# Minibinder replacements against a DUF2750 domain-containing protein

A loop tryptophan marks this site on the DUF2750 domain-containing protein, sitting in a hydrophobic patch bordered by acidic side chains. All structures and binding effects described here are computed, and none is an experimental measurement.

Target sequence: MADQVDQLGDDFEENYDIFIEDALATGCVWGLENEEGWALCASNDNDDVDVMPLWSQPEYAKAHCVEEWSSYEPVPISLEELLDDWLPGMHEDVILVGVNWNKDMEGPEVEPLDLLEDVDKYAAEAD

Starting binder: SSRANLSRQNLMNFLEFKGALGRFLRENGIDIDEVSEEELKEIFEEFVEEVAEKRGGLTPAMREALEAVREDMLEAYRERRAAAQ

A model of the two together, with the target as the first chain:
């Protein structure tokens, strides 16, 4: 089994690639959920736009369950649900995806349909 | 931090359950153009029971989001019927 990356660093393009590769390999991604719902934050580029952070491994997400997010826990979303249900719905409501943000909550904010296209592209290239 | 997480969390619960409803309808072969509003409401109750079973019960937040999904579904259904007149 190839070694899993233990922690996400500051190479955001690498972290993005890891997200898609892990999602394709494991069949799921991970968000943070508590009794009130899923964790969101404001876009760094536009305070009026929400970002849903997602991670490719539960340990990456778990690192953020501190302070104001201490009530959250990692919860899987199947890749099928992500692609068919979540990303289209997030597009309709103008919600971006935070992809594999590092321990300092740094990383790309991407359009849901762009992520969907990239997942399809990576899946085709892996064939 | 921001109370925005609380109101936005209702949006994400809504999105989750709206997607789940669409999947439920597809998997059960339900065409909303072929059912009455009363039948659609009964189908929605079956969906809610499936969500409750999968999640081990429903929190107040989940119930609120599911009611919002129900209202959205019925509004869309009624718009389709009105457009067909």
């Amino acid at each position: 089994m190839a070694d899993q990356v233990d922690q996400l660093g500051d190479d955001f393009e690498e972290n993005y690639d890891i997200f898609i590769e892990d999602a394709l390999a494991t069949g799921c991604v991970w968000g943070l959920e508590n009794e009130e719902g899923w964790a969101l934050c404001a876009s760094n580029d536009n305070d009026d736009v929400d970002v849903m952070p997602l991670w490719s491994q539960p340990e990456y997400a778990k690192a953020h369950c501190v302070e104001e997010w201490s009530s959250y826990e990692p919860v899987p979303i199947s890749l099928e649900e992500l692609l068919d249900d979540w990303l289209p719905g997030m597009h309709e409501d103008v919600i971006l995806v935070g992809v594999n943000w590092n321990k300092d909550m740094e990383g790309p904010e991407v359009e849901p349909l762009d992520l969907l296209e990239d997942v399809d592209k990576y899946a085709a290239e892996a064939d | 931090s921001s109370r925005a997480n609380l109101s936005r969390q209702n949006l994400m619960n809504f999105l989750e359950f709206k997607g789940a409803l669409g999947r439920f309808l597809r998997e059960n072969g339900i065409d909303i153009d072929e059912v009455s509003e009363e039948e659609l409401k009964e189908i929605f109750e079956e969906f809610v029971e499936e969500v409750a079973e999968k999640r081990g019960g429903l929190t107040p937040a989940m119930r609120e989001a599911l009611e919002a999904v129900r209202e959205d579904m019925l509004e869309a259904y009624r718009e389709r019927r009105a457009a067909a007149q």

The binder has an N-terminal loop and three helices. From helix 1, its Met12 meets that tryptophan, target Trp38, along with Leu40, Met52, Trp86, Met90 and Ile95. Each candidate is built on and compared with the incumbent, the best design so far. Replacements always refer to the binder.

## 1. Positions 5, 16 and 19

The candidate carrying p.Asn5Leu, p.Glu16Ala and p.Gly19Trp outperforms the starting design in silico. In the loop, Leu5 reaches target Ala39, Glu68, Trp69 and Tyr72, where asparagine has no lasting contact. In helix 1, Ala16 gives up a hydrogen bond to target Trp38 but removes a negative charge beside Glu33. Trp19 covers target Trp86, Gly89 and Met90 and hydrogen-bonds to Asp93.

Added burial and reduced repulsion plausibly help, though the pose shifts and the effects cannot be separated. All three replacements carry forward.

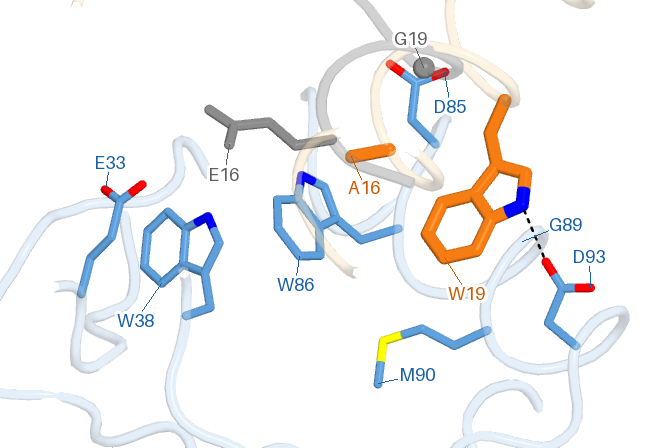
Binder p.Gly19Trp and p.Glu16Ala appear with old side chains in gray, new ones in orange, and target residues including Glu33, Trp38, Trp86 and Asp93 in blue. Dashes in these pictures mark polar contacts in a single prediction; a bond that most other predictions lack is treated as absent in the text.

## 2. Positions 6, 13 and 55

Together, p.Leu6Tyr, p.Asn13Ile and p.Arg55Tyr are predicted to impair binding severely. Tyr6 keeps the loop's backbone hydrogen bond with target Leu40 but loses contact with Ala42. Ile13 in helix 1 cannot reproduce asparagine's hydrogen bonds to target Glu33 and Trp38, and Tyr55 in helix 2 forfeits the salt bridge to target Glu81. The pose shifts, and these losses may outweigh tyrosine's new hydrogen bonds to target Cys41 and Asp50.

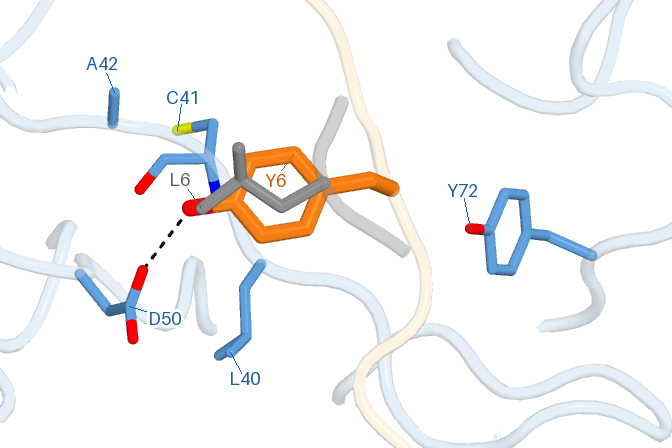
Binder p.Leu6Tyr is shown beside target Leu40, Cys41, Ala42 and Asp50.

## 3. Positions 12, 15 and 54

With p.Met12Tyr, p.Leu15Val and p.Lys54Tyr, the candidate greatly underperforms in silico and cannot be placed reliably. The incumbent's Leu15 and Lys54 only graze the target, whereas its Met12 fills the hydrophobic patch. A rigid ring with a polar tip may fit there poorly.

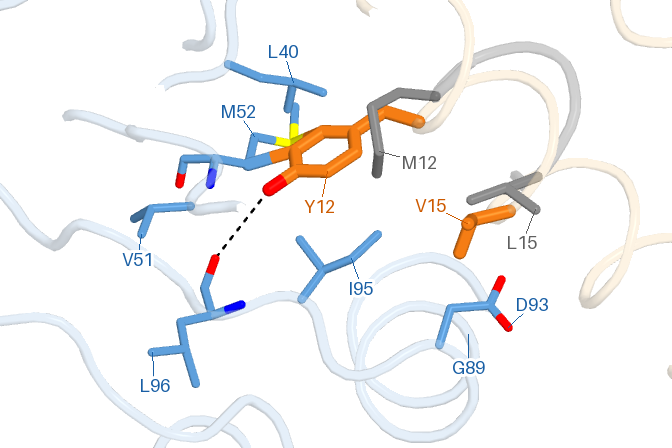
Binder p.Met12Tyr and p.Leu15Val appear with target Leu40, Met52, Asp93 and Ile95.

## 4. Positions 5, 6, 13 and 61

Combining p.Leu5Lys, p.Leu6Ile, p.Asn13Met and p.Ala61Tyr is predicted to impair binding sharply. Lys5 loses target Ala39 and Tyr72, Ile6 loses target Cys41 and Ala42, and Met13 trades its predecessor's hydrogen bonds for contact with target Gly37. Tyr61 in helix 3 adds a hydrogen bond to target Glu36, apparently too little to offset the looser fit elsewhere.

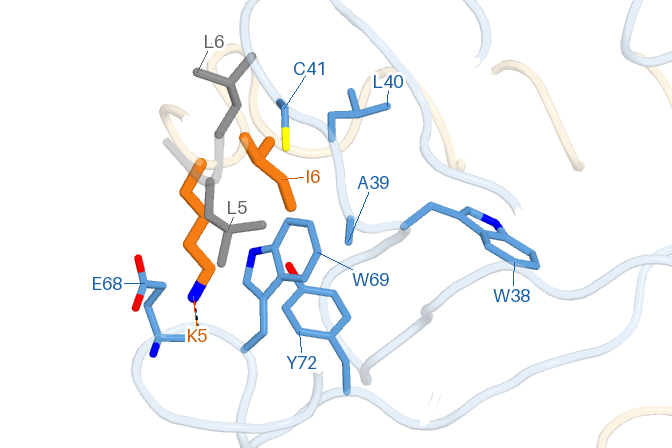
Binder p.Leu5Lys and p.Leu6Ile are drawn with target Leu40, Glu68, Trp69 and Tyr72.

## 5. Positions 5, 6 and 10

The set p.Leu5Lys, p.Leu6Glu and p.Asn10Ile underperforms in silico by a wide margin, leaving no dependable pose. The incumbent's two leucines rest against target residues including Trp69 and Leu40, and its Asn10 backbone bonds to that of target Glu36. Charged side chains are costly to bury, which may explain the result.

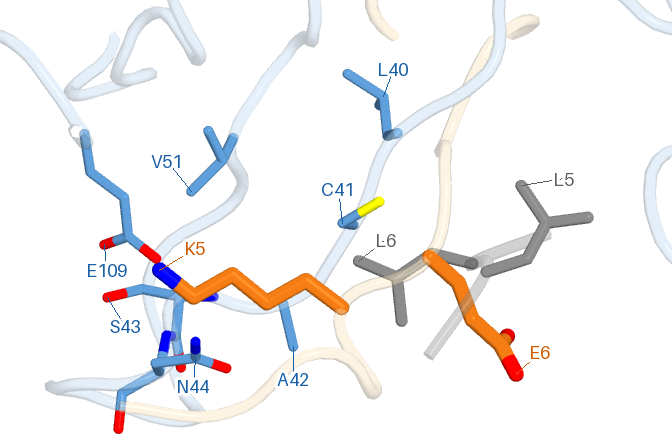
Binder p.Leu5Lys and p.Leu6Glu are laid onto the incumbent's pose near target Leu40, Cys41 and Ala42.

## 6. Positions 3, 6, 9 and 20

For p.Arg3Val, p.Leu6Phe, p.Gln9Lys and p.Ala20Phe, the prediction is greatly impaired binding, with an uncertain pose. The incumbent's loop residue Arg3 lies against target Trp101, hydrogen-bonds to the backbones of Met105 and Gly107, and pairs with Glu109. Valine has neither the reach nor the charge for this, though the other replacements may contribute.

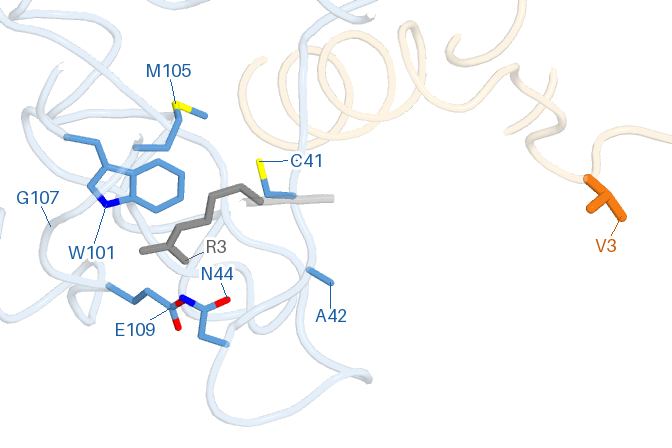
Binder p.Arg3Val is overlaid on the incumbent's pose beside target Trp101, Met105, Gly107 and Glu109.

## 7. Positions 4, 6 and 16

Introducing p.Ala4Arg, p.Leu6Val and p.Ala16Arg is predicted to improve binding. Arg4 preserves the backbone hydrogen bond to target Ala42 and adds a salt bridge to Asp47. Arg16 stays against target Trp86 while reaching Glu81, and the smaller Val6 retains leucine's contacts. The gain plausibly comes from matching acidic residues without disturbing the loop. This candidate becomes the incumbent.

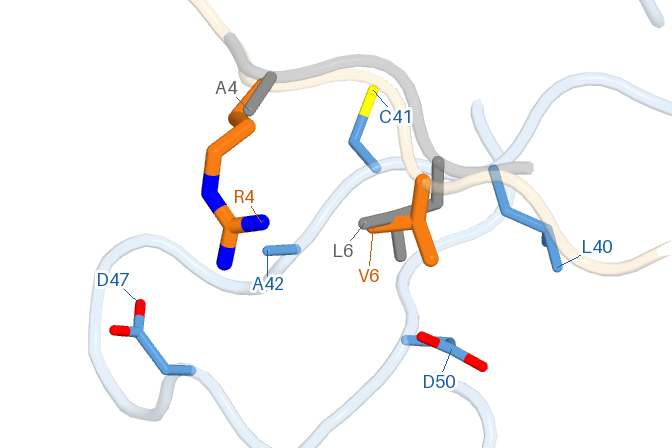
Binder p.Leu6Val and p.Ala4Arg appear with target Leu40, Cys41, Ala42 and Asp47.

## 8. Positions 3, 5 and 55

A candidate with p.Arg3Asp, p.Leu5Met and p.Arg55Asn underperforms in silico. Asp3 keeps none of arginine's network, and Met5 holds only target Trp69, losing Glu68 and Tyr72. Asn55 exchanges the salt bridge to target Glu81 for a hydrogen bond. Binder Arg4 and Arg8 also lose their salt bridges, suggesting that the loop loosens along its length.

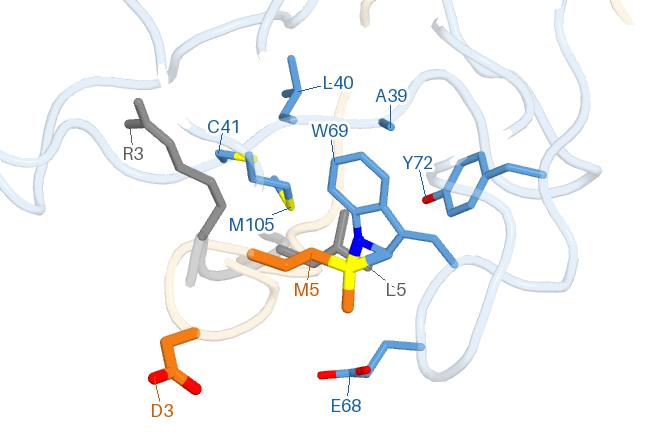
Binder p.Leu5Met and p.Arg3Asp are shown with target Glu68, Trp69, Tyr72 and Met105.

## 9. Positions 5, 13 and 19

The replacements p.Leu5Arg, p.Asn13Tyr and p.Trp19Tyr are predicted to impair binding heavily. In a shifted pose, Arg5 leaves target Trp69 and Tyr72, and Tyr19 lacks tryptophan's contacts with target Trp86, Met90 and Asp93. Tyr13 still hydrogen-bonds to target Glu33 but now only leans against Trp38. Reduced burial at binder positions 5 and 19 is a possible cause.

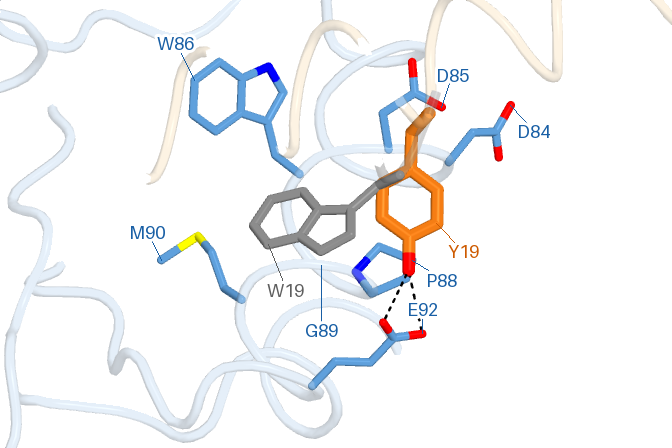
Binder p.Trp19Tyr is drawn among target Asp85, Trp86, Gly89 and Met90.

## 10. Positions 1, 3, 5 and 10

Carrying p.Ser1His, p.Arg3Lys, p.Leu5Gln and p.Asn10Thr, the candidate underperforms badly in silico, and its placement is unresolved. Lys3 keeps the charge but probably cannot reproduce arginine's branched hydrogen bonding to target Met105 and Gly107. Gln5 also brings a polar amide to where leucine meets the target's aromatic rings.

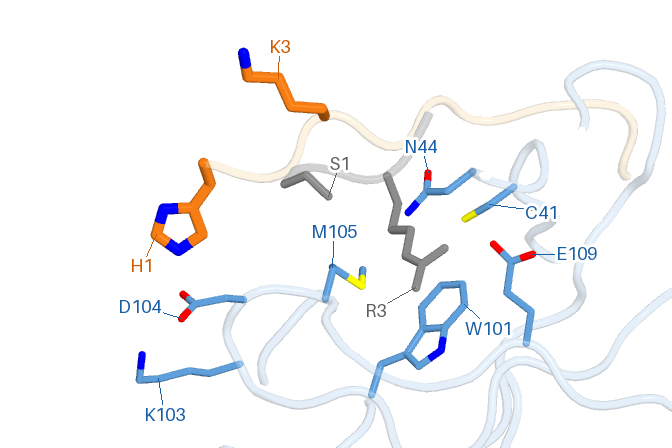
Binder p.Arg3Lys and p.Ser1His are superimposed on the incumbent's pose near target Trp101, Asp104, Met105 and Glu109.

## 11. Positions 6, 8 and 12

With p.Val6Ile, p.Arg8Asn and p.Met12Trp, predicted binding is severely impaired and no reliable complex emerges. Neutral Asn8 cannot maintain the loop's salt bridge to target Asp50. Tryptophan may also be too bulky for the space that binder Met12 occupies among target Trp38, Leu40 and Met52.

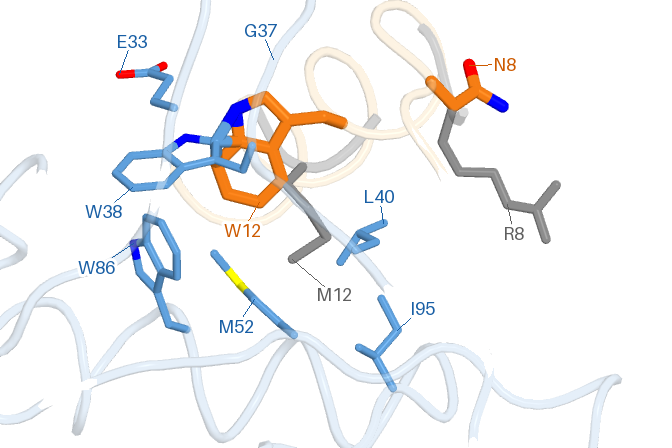
Binder p.Met12Trp and p.Arg8Asn appear with target Trp38, Leu40, Met52 and Trp86.

## 12. Positions 3, 8 and 23

The combination of p.Arg3Asn, p.Arg8His and p.Arg23Lys greatly underperforms in silico. The incumbent's arginines at these positions pair with target Glu109, Asp50 and Asp85, respectively, and only Lys23 in helix 1 keeps a full positive charge. Weaker loop anchoring is a reasonable inference, but the pose is too uncertain to show it.

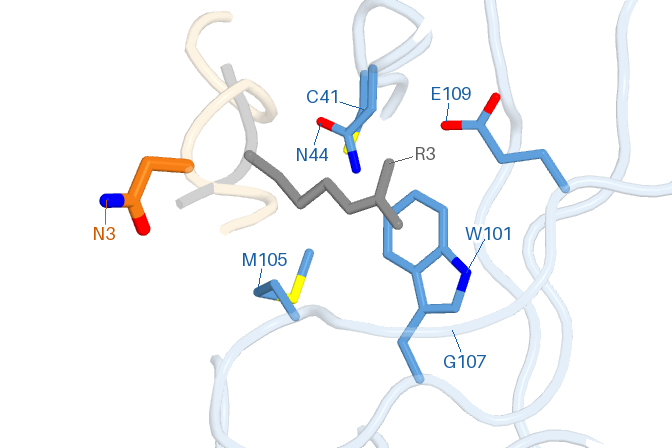
Binder p.Arg3Asn is shown with target Trp101, Met105, Gly107 and Glu109.

## 13. Positions 8, 9 and 23

Applying p.Arg8Trp, p.Gln9His and p.Arg23Lys is predicted to impair binding drastically, with no trustworthy pose. The incumbent's Gln9 only brushes target Glu36, so losing Arg8's pairing with target Asp50 seems the likelier problem. A cost from Lys23 cannot be excluded.

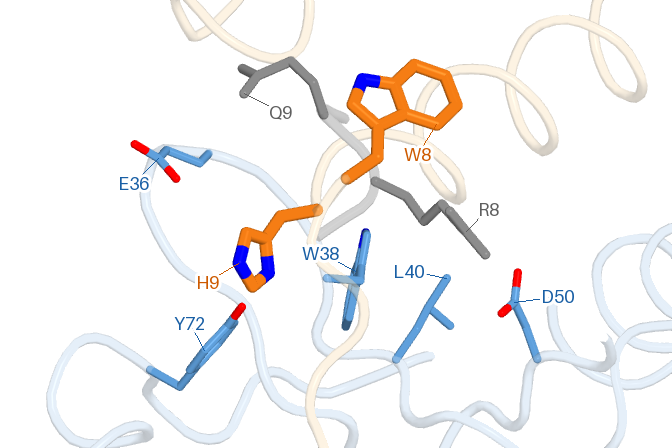
Binder p.Gln9His and p.Arg8Trp are drawn with target Glu36, Leu40 and Asp50.

## 14. Positions 6, 11 and 15

The candidate bearing p.Val6Leu, p.Leu11Val and p.Leu15Lys underperforms steeply in silico. Leu6 keeps valine's contacts, Val11 gives up only a glancing touch, and Lys15 gains a salt bridge to target Asp93. Binder Arg8 slips off target Leu40 and binder Met12 off target Met52, but the contacts do not fully explain so large a drop.

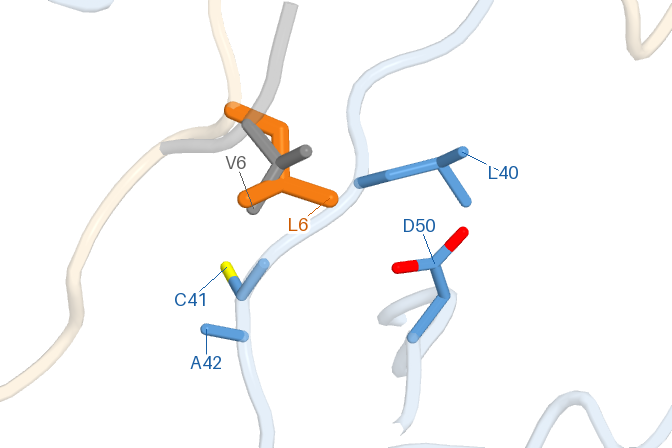
Binder p.Val6Leu appears beside target Leu40, Cys41, Ala42 and Asp50.

## 15. Positions 9, 12, 18 and 22

Together, p.Gln9Tyr, p.Met12Leu, p.Lys18Arg and p.Gly22Arg outperform the incumbent in silico. Tyr9 settles against target Glu36. Leu12 keeps target Trp38, Leu40 and Met52, exchanging Trp86 and Ile95 for Met90. From previously unengaged positions in helix 1, Arg18 and Arg22 form salt bridges to target Asp93 and Glu92, respectively.

Binder Trp19 leaves target Trp86 and gains Pro88 and the Asp84 backbone, while binder Arg16 loses target Glu81. The new charge pairs may outweigh the losses, although no replacement is tested alone. All four carry forward.

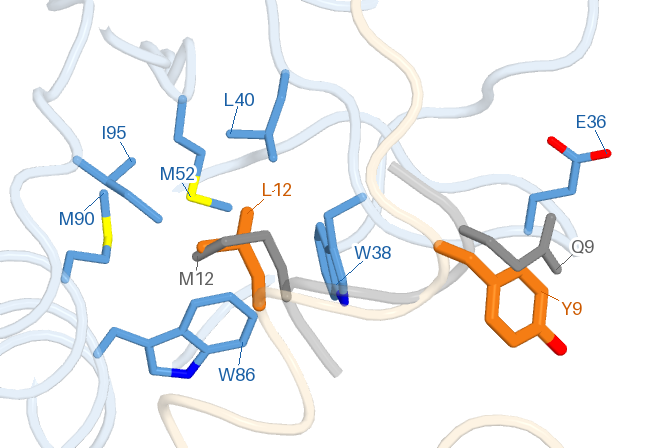
Binder p.Met12Leu and p.Gln9Tyr are shown with target Glu36, Trp38, Leu40, Met52 and Met90.

## 16. Positions 6, 16 and 18

The set p.Val6Glu, p.Arg16Ala and p.Arg18Lys is predicted to impair binding greatly, leaving the pose undetermined. The replaced arginines contact target Asp85, Trp86 and Asp93, but Ala16 and Lys18 both occur in an earlier incumbent. Suspicion therefore falls on Glu6, which would put an acid against target Leu40 and near Asp50.

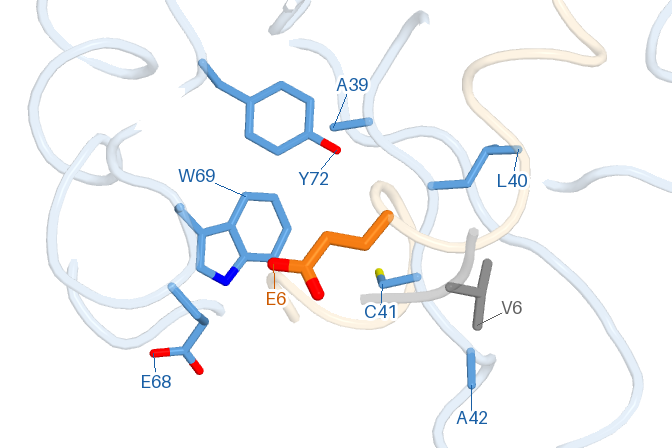
Binder p.Val6Glu is drawn with target Ala39, Leu40, Cys41 and Ala42.

## 17. Positions 5, 8, 16 and 72

With p.Leu5Ala, p.Arg8Phe, p.Arg16Glu and p.Asp72Glu, the candidate underperforms by a large margin in silico. Ala5 no longer reaches target Trp69 and Tyr72, Phe8 loses the salt bridge to target Asp50, and Glu16 returns a like charge beside target Glu33. Binder position 72 stays out of contact. The pose shifts and the loop loses backbone hydrogen bonds, suggesting that these depend on side-chain anchoring.

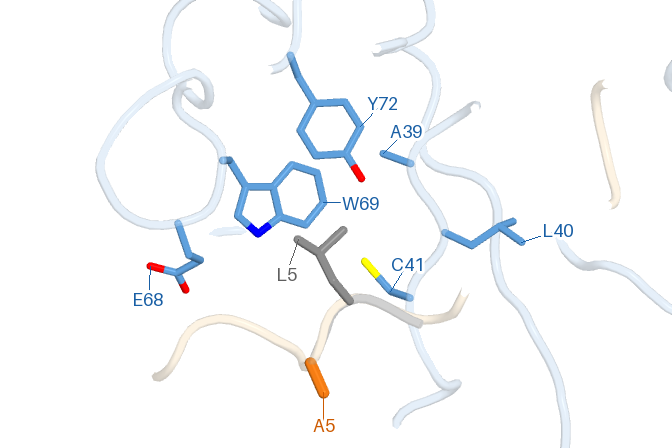
Binder p.Leu5Ala appears with target Leu40, Glu68, Trp69 and Tyr72.

## 18. Positions 5, 12 and 76

Combining p.Leu5Glu, p.Leu12Met and p.Ala76Glu is predicted to impair binding severely, and no credible pose results. Met12 is tolerated in earlier incumbents, and binder position 76 in helix 3 has no lasting target contact. Glu5 is the likeliest cause, since it would replace a hydrophobic contact with a negative charge beside target Glu68.

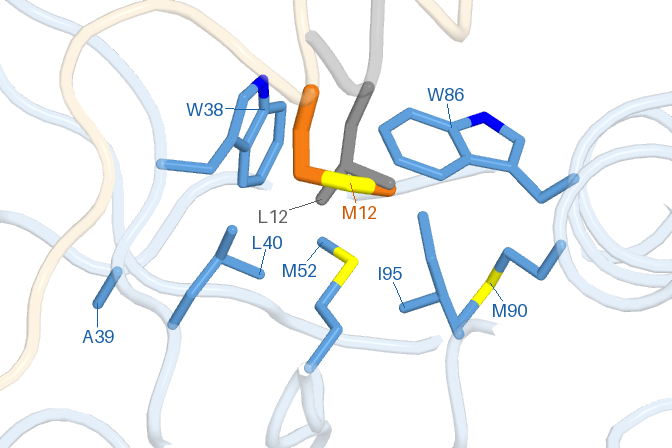
Binder p.Leu12Met is shown among target Trp38, Leu40, Met52 and Met90.

## What the predictions favor

Candidate 15 is the best design overall. It far outperforms the start in silico and has a confidently predicted interface.

Final binder: SSRRLVSRYNLLNFLRFRWALRRFLRENGIDIDEVSEEELKEIFEEFVEEVAEKRGGLTPAMREALEAVREDMLEAYRERRAAAQ

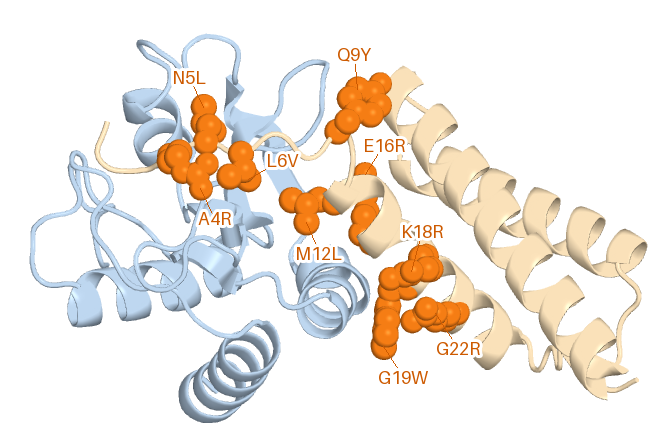
The final complex shows the target in pale blue and the binder in pale orange, with side chains that differ from the start as orange spheres.

The predictions favor a binder loop that pairs its backbone with target Glu36, Leu40 and Ala42. Binder arginines at 3, 4 and 8 meet target Glu109, Asp47 and Asp50, respectively. Between them, binder position 5 favors leucine against target Trp69 and Tyr72, and position 6 accepts valine or leucine.

Along helix 1, the favored pattern is leucine or methionine at 12 in the hydrophobic patch, asparagine at 13 to hydrogen-bond with target Trp38, and tryptophan at 19. Arginines at 16, 18, 22 and 23, with Lys54 and Arg55 of helix 2, complement the target's acidic border.

Because replacements come in groups, individual preferences remain inferences. The predictions argue against removing binder Arg3 or Arg8, placing charges at 5 or 6, putting an aromatic ring at 12, or returning an acid to 16. They favor added positive charge where it reaches a target carboxylate and leaves the loop and hydrophobic anchors seated.